# Fitting a nanobody to a DUF2442 domain

How do you grip a protein surface where greasy side chains sit among polar amides and exposed backbone? Nonpolar groups favor burial, but polar groups give up water when covered and need new hydrogen-bond partners. We face this problem on a DUF2442 domain-containing protein from Chloroflexota, and our sequence may represent just one domain of it.

The target: MNWYPIPYPASAYTFPSEALIHKVRFDDQYIHLDLTDGRILSIPLSWIPTLHNAAPAERQQFTISRDRKALIWDPDVCSINDELFIDDYLCNRAR

The starting binder, a 120-residue nanobody: EVQLVESGGGLVQPGGSLRLSCTTSTSISSLYLMGWYRQAPGKQRELVASIFNSGNTSYADSMKGRFTISRDNARNTVFLEMNNLTTEDTAVYYCNALRLDEYGQGKNYWGQGTQVTVSS

Here is the predicted structure of the unmutated complex.
């Protein structure tokens, strides 16, 4: 097996900046978070029982926090009582 | 704003059928989903059926097989066909539409409701 040098320096790459929620989309299996830096974070709904067990219309009843780092569901507005913090899904949690 | 007008409610005998209509003031294809909810006296409003802008449908488990949601995009109208009605189906039926903003946040629009009464 031959090793080849990577043809570009690190300075030729774009790396993530601050991860902020721009837009949210759902399909049958995932919540998709379009981030302001151009990334898309897709999280399985099966990981989030409050969303997994909710009707599609209820899932859409979130607000985006002022710092754009969380989705908030208000149980007085919909059936969901939860918050989703994007940073919880961007890094591996320590054991 | 989205205006919704229901029609087709009324009095029906057990085992009977009824067709509800909901006409929207805007194109159905511009709405993320539309649906029918119902509320019986002393109970919470519950989802009956939904239809997405894609045409895909979803039903509450207890209504599956008896109720059918459909649409006519050209007439901006969504229908609920209800068959084999029982007294437990007596409720006010509400048309609902969900529109998403540019961030994907949903805003609900509701009709005034139409009464369905199942009684012998």
């Amino acid at each position: 097996m031959n090793w080849y040098p990577i043809p570009y320096p690190a300075s030729a790459y774009t790396f993530p900046s601050e991860a902020l929620i721009h837009k949210v989309r759902f399909d049958d299996q995932y919540i998709h978070l379009d981030l302001t830096d151009g990334r898309i974070l897709s999280i399985p709904l099966s990981w989030i029982p409050t969303l997994h067990n909710a009707a599609p219309a209820e899932r859409q009843q979130f607000t985006i926090s002022r710092d754009r780092k969380a989705l908030i569901w208000d149980p007085d507005v919909c059936s969901i009582n939860d918050e989703l913090f994007i940073d919880d899904y961007l890094c591996n949690r320590a054991r | 704003e989205v205006q919704l007008v229901e029609s087709g409610g009324g009095l029906v005998q057990p085992g009977g059928s009824l067709r509800l209509s909901c006409t929207t003031s805007t194109s159905i294809s511009s709405l993320y989903l539309m649906g029918w909810y119902r509320q019986a006296p002393g109970k919470q409003r519950e989802l009956v059926a939904s239809i997405f802008n894609s045409g895909n449908t979803s039903y509450a488990d207890s209504m599956k097989g008896r109720f059918t949601i459909s649409r006519d995009n050209a007439r901006n109208t969504v229908f609920l066909e209800m068959n084999n009605l029982t007294t437990e189906d007596t409720a006010v039926y509400y048309c609902n539409a969900l529109r998403l903003d540019e961030y994907g946040q949903g805003k609900n629009y509701w009709g005034q409701g139409t009464q369905v009464t199942v009684s012998s």

Every structure and outcome here comes from computational prediction, with no experimental check. Residues are numbered sequentially along each chain, without an antibody numbering scheme.

The site includes a strand bearing target His22, Lys23 and Val24, helical residues Pro56, Ala57 and Gln60, and a loop from Gln61 to Ile64. The binder's CDR1 and CDR2 meet the helix, while CDR3 reaches all three regions. We compare each design with the baseline, the best design so far, beginning with the starting nanobody.

## 1. p.Tyr103Thr

With p.Tyr103Thr in CDR3, the design draws about level with the baseline in the prediction. Binder Tyr103 rests against target His22 and Ile64, and its backbone hydrogen-bonds to that of Val24. Threonine loses His22 but preserves the rest, while binder Gln105 gains a hydrogen bond to the target's Phe62 backbone. The ring seems dispensable, but we keep the baseline.

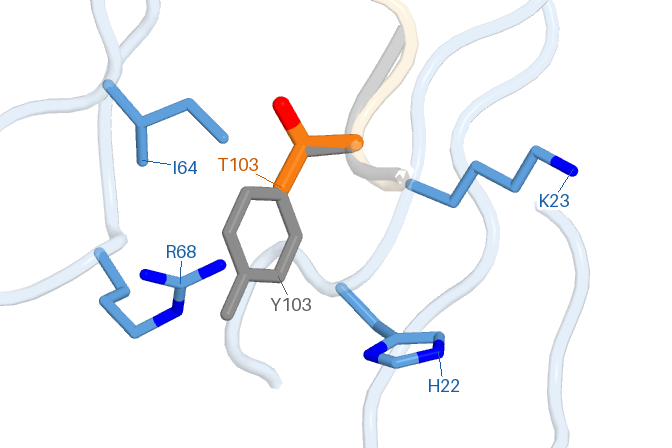
Binder p.Tyr103Thr, old side chain gray and new orange, beside target His22, Lys23, Ile64 and Arg68 in blue. The close-ups each come from a single predicted structure, whose polar contacts are dashed; the discussion ignores those that don't recur across predictions.

## 2. p.Tyr103Asn and p.Asn108Asp

Together, p.Tyr103Asn and p.Asn108Asp badly underperform in silico, yielding no reliable complex. Asparagine may be too polar beside target Ile64. Aspartate adds charge where binder Asn108 hydrogen-bonds to target Gln61. Either could be responsible.

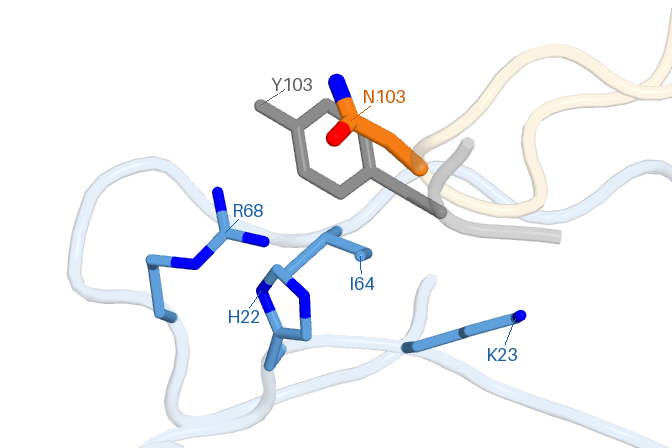
Binder p.Tyr103Asn, overlaid on the baseline pose, near target His22, Lys23, Ile64 and Arg68.

## 3. p.Tyr32His and p.Gln105Asn

Pairing p.Tyr32His in CDR1 with p.Gln105Asn in CDR3 is predicted to diminish binding sharply. In the baseline, binder Tyr32 both touches and hydrogen-bonds to target Gln60, and binder Gln105 lies against target Phe62. Both new side chains are shorter and might fall short of these partners, though the pose is too uncertain to tell.

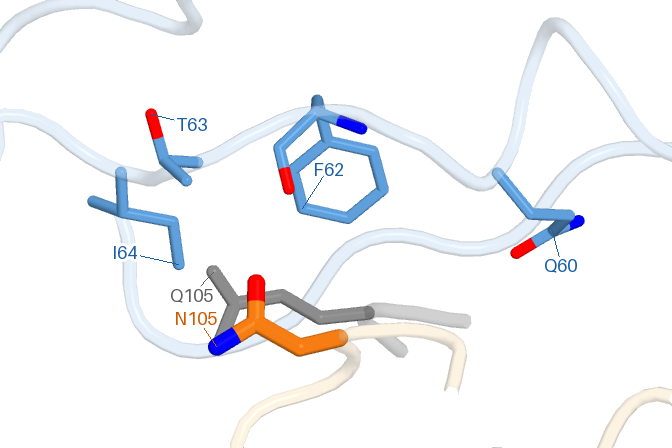
Binder p.Gln105Asn, superimposed on the baseline pose, with target Gln60, Phe62, Thr63 and Ile64.

## 4. p.Glu102Asp and p.Gly106Trp

The design carrying p.Glu102Asp and p.Gly106Trp comes out far behind in the prediction, without a dependable pose. Binder Glu102 only grazes target Lys23, and aspartate preserves its charge. Binder Gly106 shares a backbone hydrogen bond with target Gln60, an approach that an indole could obstruct. Crowding is plausible, but the pair cannot establish it.

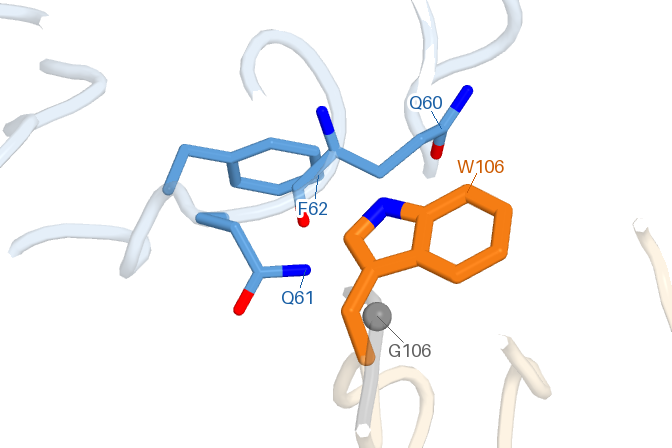
Binder p.Gly106Trp, placed on the baseline pose, beside target Gln60, Gln61 and Phe62.

## 5. p.Glu102Arg

On its own, p.Glu102Arg underperforms by a wide margin in silico, and the complex becomes uncertain. The original glutamate hardly contacts target Lys23, but charges act at a distance. Reversing this one may turn attraction into repulsion.

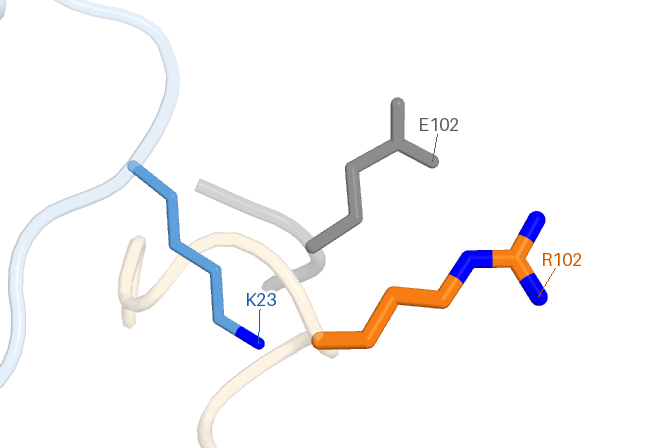
Binder p.Glu102Arg, overlaid on the baseline pose, near target Lys23.

## 6. p.Gly104Thr

The prediction puts p.Gly104Thr far behind, with no convincing placement of the binder. Its Gly104 skims target Lys23, Val24, Gln60 and Phe62. A branched side chain may not fit among them, or CDR3 may need a backbone shape that glycine adopts more readily.

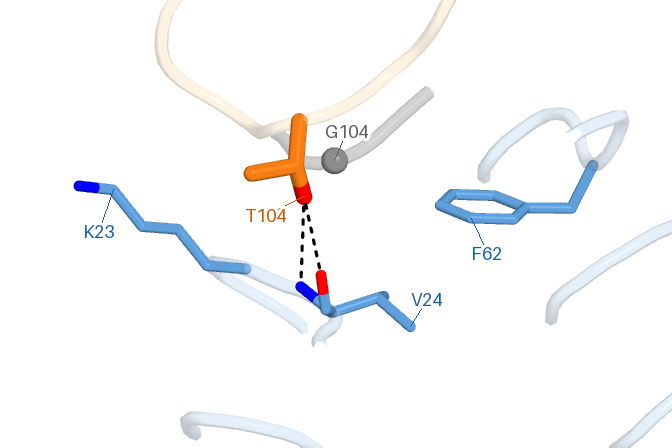
Binder p.Gly104Thr with target Lys23, Val24 and Phe62.

## 7. p.Leu98Pro and p.Gly106Ser

Combining p.Leu98Pro with p.Gly106Ser is predicted to diminish binding greatly, leaving the pose unresolved. Binder Leu98 normally covers target Ala57 and Gln60. Proline shortens that reach and removes a backbone NH, while serine adds bulk at the backbone contact with Gln60. We cannot separate their effects.

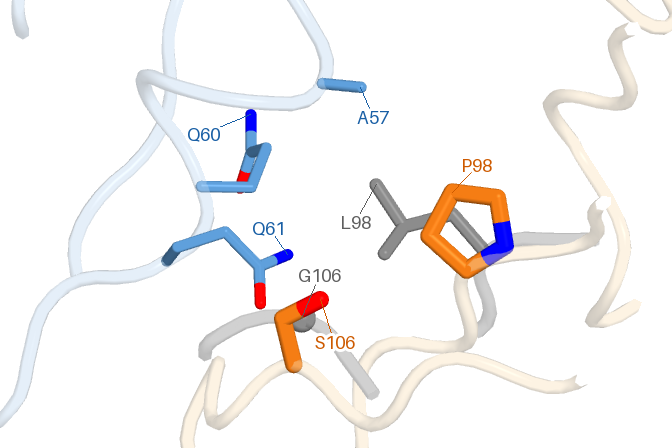
Binder p.Gly106Ser and p.Leu98Pro, superimposed on the baseline pose, with target Ala57, Gln60 and Gln61.

## 8. p.Asn108Ser

The replacement p.Asn108Ser outperforms the baseline in silico. Asparagine's hydrogen bond to target Gln61 disappears, and serine only brushes that residue. However, binder Leu98 now meets Gln61, and binder Gln105 reaches target Ile64. Perhaps the smaller side chain lets CDR3 settle closer. This design becomes our baseline.

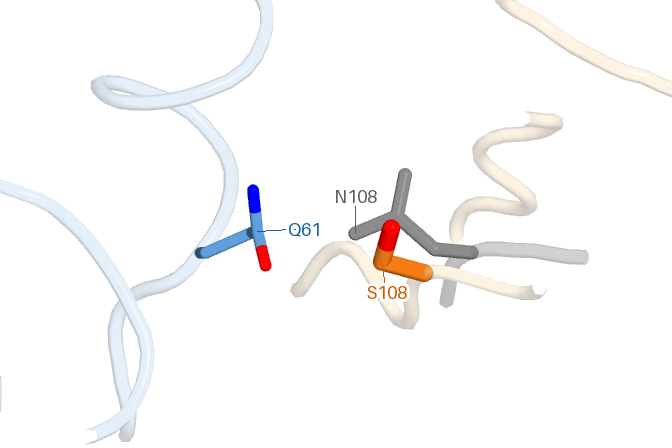
Binder p.Asn108Ser beside target Gln61.

## 9. p.Leu100Met and p.Glu102Tyr

With p.Leu100Met and p.Glu102Tyr, the design falls far behind in the prediction. Methionine retains leucine's contact with target Gln60, and tyrosine settles against target His22 and Lys23. Binder Tyr37 and Ser108 gain hydrogen bonds to target Glu58 and Gln61, respectively. Yet binder Leu98 leaves target Ala57, and the negative charge near Lys23 is gone. These losses may outweigh the gains.

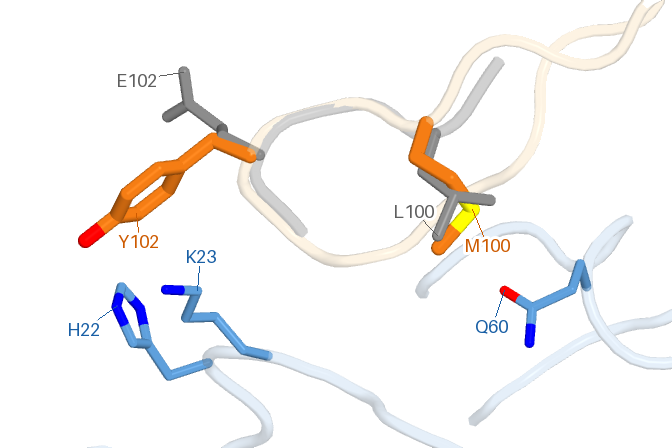
Binder p.Glu102Tyr and p.Leu100Met with target His22, Lys23 and Gln60.

## 10. p.Leu98Ile and p.Tyr103Phe

Jointly, p.Leu98Ile and p.Tyr103Phe are predicted to boost binding. Isoleucine holds target Ala57 and Gln61 but releases Gln60. Phenylalanine keeps target His22 and the Val24 backbone bond but releases Ile64. Both side chains lose contacts, so these offer no obvious explanation. We carry both replacements into the new baseline.

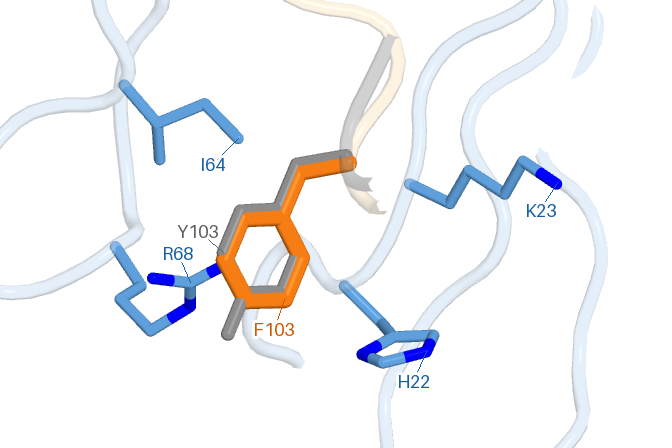
Binder p.Tyr103Phe near target His22, Lys23, Ile64 and Arg68.

## 11. p.Ser108Thr

Next, p.Ser108Thr underperforms in silico. Threonine forms a hydrogen bond to target Gln61, which serine barely reaches, but binder Ile98 loses Gln61 and binder Gln105 stops packing against target Ile64. As with asparagine, a larger residue here seems to buy its hydrogen bond at the expense of neighboring packing. Serine stays.

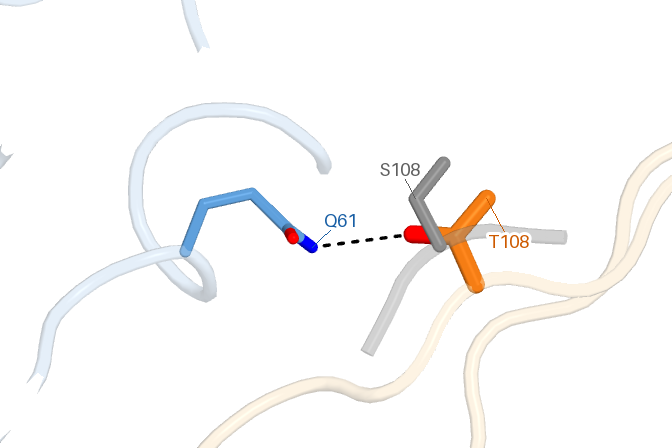
Binder p.Ser108Thr beside target Gln61.

## 12. p.Phe52Tyr

In CDR2, p.Phe52Tyr leaves predicted binding essentially unchanged. Either ring lies against target Pro56, a familiar pairing of aromatic and proline rings. The added hydroxyl finds no target partner, and we retain phenylalanine.

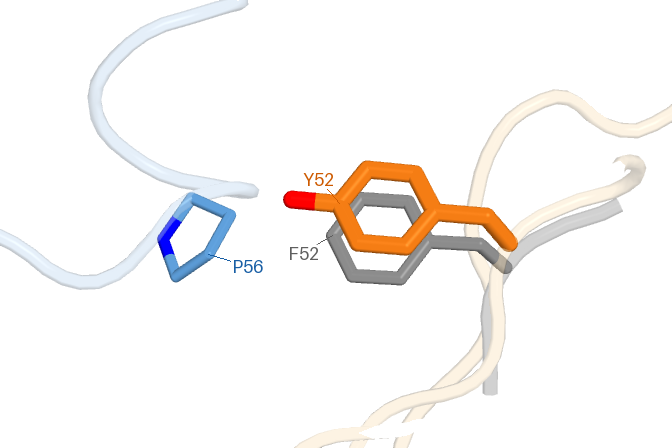
Binder p.Phe52Tyr beside target Pro56.

## 13. p.Leu33Pro and p.Gly106Glu

The combination of p.Leu33Pro and p.Gly106Glu comes out far behind in the prediction, with no trustworthy pose. Binder Leu33 now covers target Pro56 and Ala57, and proline could distort that part of CDR1. Glutamate brings bulk and charge to the backbone contact with target Gln60. Either might disrupt the fit.

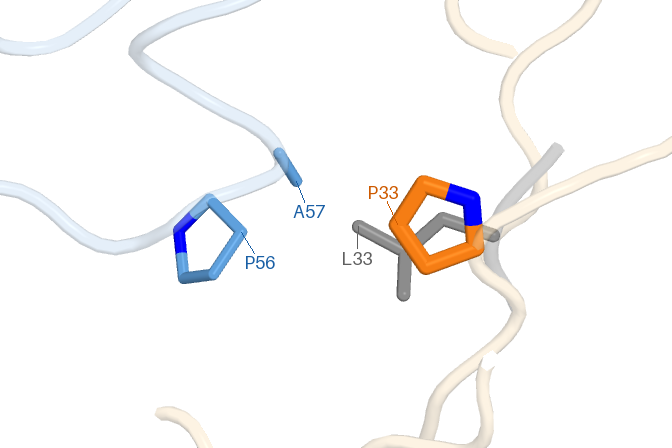
Binder p.Leu33Pro, placed on the baseline pose, with target Pro56 and Ala57.

## 14. p.Leu100Tyr and p.Gln105Thr

Introducing p.Leu100Tyr with p.Gln105Thr is predicted to diminish binding severely, and no clear complex emerges. Tyrosine may be too large where leucine meets target Gln60. Binder Gln105 by now lies along target Phe62 and Ile64 and hydrogen-bonds to the Ile64 backbone, a span threonine probably cannot match. Neither replacement is isolated.

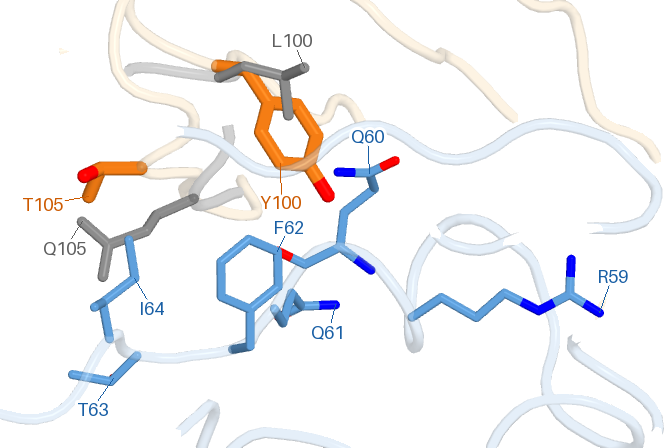
Binder p.Gln105Thr and p.Leu100Tyr, overlaid on the baseline pose, with target residues Arg59 through Ile64.

## 15. p.Gly106Asp

Alone, p.Gly106Asp heavily underperforms in silico and gives no credible pose. This time we can attribute the loss to position 106. Where glycine lets the binder's backbone bond with that of target Gln60, a carboxylate may be both crowded and poorly hydrated.

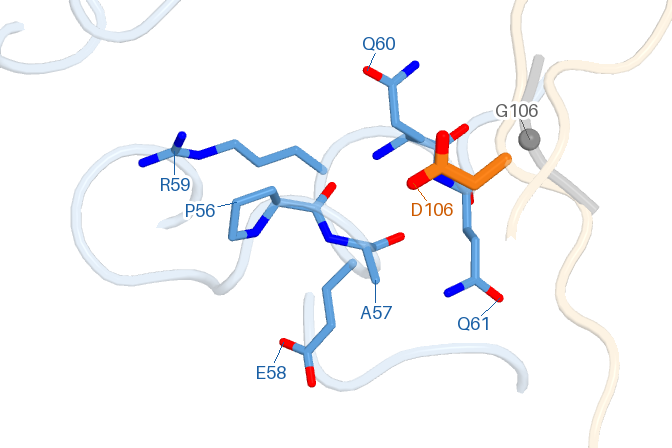
Binder p.Gly106Asp, superimposed on the baseline pose, with target residues Pro56 through Gln61.

## 16. p.Tyr32Phe and p.Phe103Met

Together, p.Tyr32Phe and p.Phe103Met come out behind in the prediction. Phe32 still touches target Gln60 but loses the hydrogen bond. Met103 keeps the backbone bond to target Val24 while exchanging His22 for Ile64. Since threonine was tolerated at 103, the missing Tyr32 hydroxyl is the likelier cause, though this remains an inference.

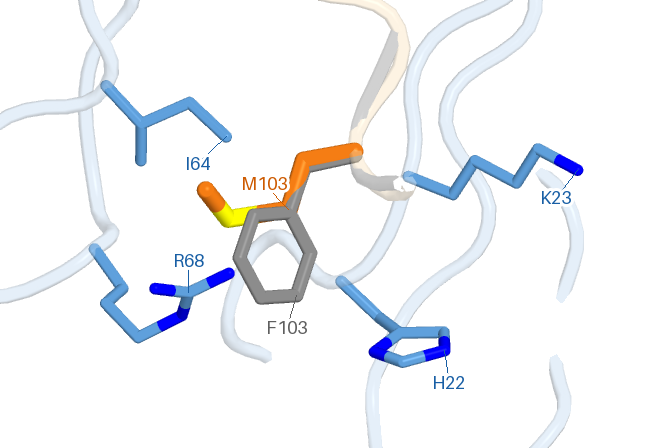
Binder p.Phe103Met near target His22, Lys23, Ile64 and Arg68.

## 17. p.Gly106Ala

The replacement p.Gly106Ala is predicted to diminish binding substantially. Alanine touches target Gln60 and Gln61, but the backbone bond to Gln60 vanishes. Binder Leu33 loses target Pro56, and binder Ile98 loses Ala57 and Gln61, although binder Tyr37 gains a hydrogen bond to target Glu58. Even a methyl group appears to shift the interface, consistent with every larger residue tried here.

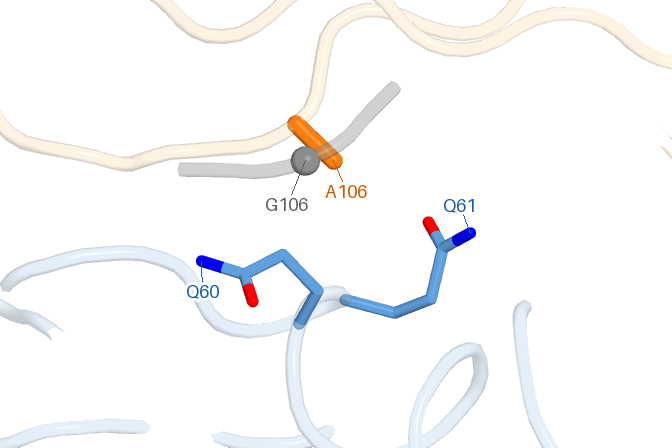
Binder p.Gly106Ala beside target Gln60 and Gln61.

## 18. p.Phe103Tyr

Reverting with p.Phe103Tyr performs on a par with the baseline in silico. Tyrosine regains target Ile64 while preserving His22 and the Val24 backbone bond. The hydroxyl thus seems to matter little, which points to Ile98 as the main source of design 10's gain. The baseline stands.

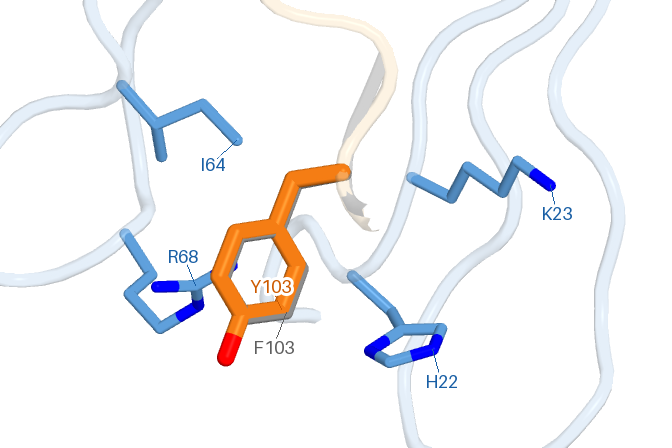
Binder p.Phe103Tyr near target His22, Lys23, Ile64 and Arg68.

## What this target wants

The best design overall is design 10, carrying p.Leu98Ile, p.Tyr103Phe and p.Asn108Ser. It far outperforms the starting nanobody in silico, and its interface is predicted with confidence.

Its sequence: EVQLVESGGGLVQPGGSLRLSCTTSTSISSLYLMGWYRQAPGKQRELVASIFNSGNTSYADSMKGRFTISRDNARNTVFLEMNNLTTEDTAVYYCNAIRLDEFGQGKSYWGQGTQVTVSS

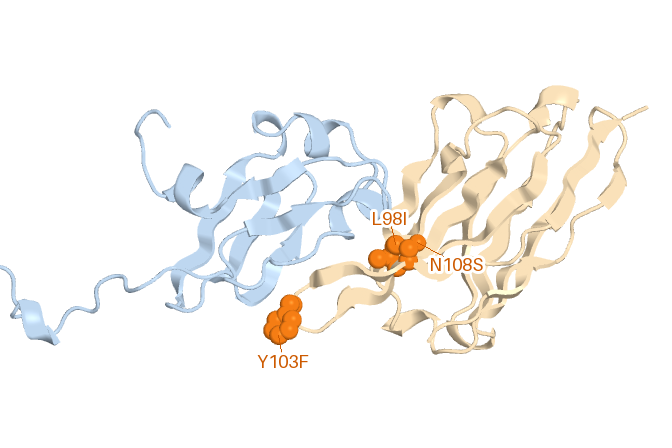
The final complex, with the target pale blue, the binder pale orange and the side chains that differ from the start as orange spheres.

The predictions favor a CDR3 that brings its backbone right up to the target. Binder Gly104 and Gly106 both hydrogen-bond to target Gln60 through their backbones, and are best left as glycine. Position 103 bonds to the backbone of target Val24 and accepts phenylalanine, tyrosine or, in the starting background, threonine.

Around these anchors, the modelled interface uses nonpolar binder side chains: Leu33 on target Pro56 and Ala57, either aromatic ring at 52 on Pro56, Ile98 on Ala57 and Gln61, and Leu100 on Gln60. Binder Tyr32 supplies a hydrogen bond to Gln60, and the long Gln105 reaches the Ile64 backbone, although the evidence for keeping residues 32, 33, 100 and 105 comes only from paired replacements.

Finally, the predictions favor a small serine at binder position 108 and retaining Glu102 near target Lys23. They argue against positive charge at 102, added bulk at 104 or 106, and any hydrogen bond gained at the cost of the surrounding fit.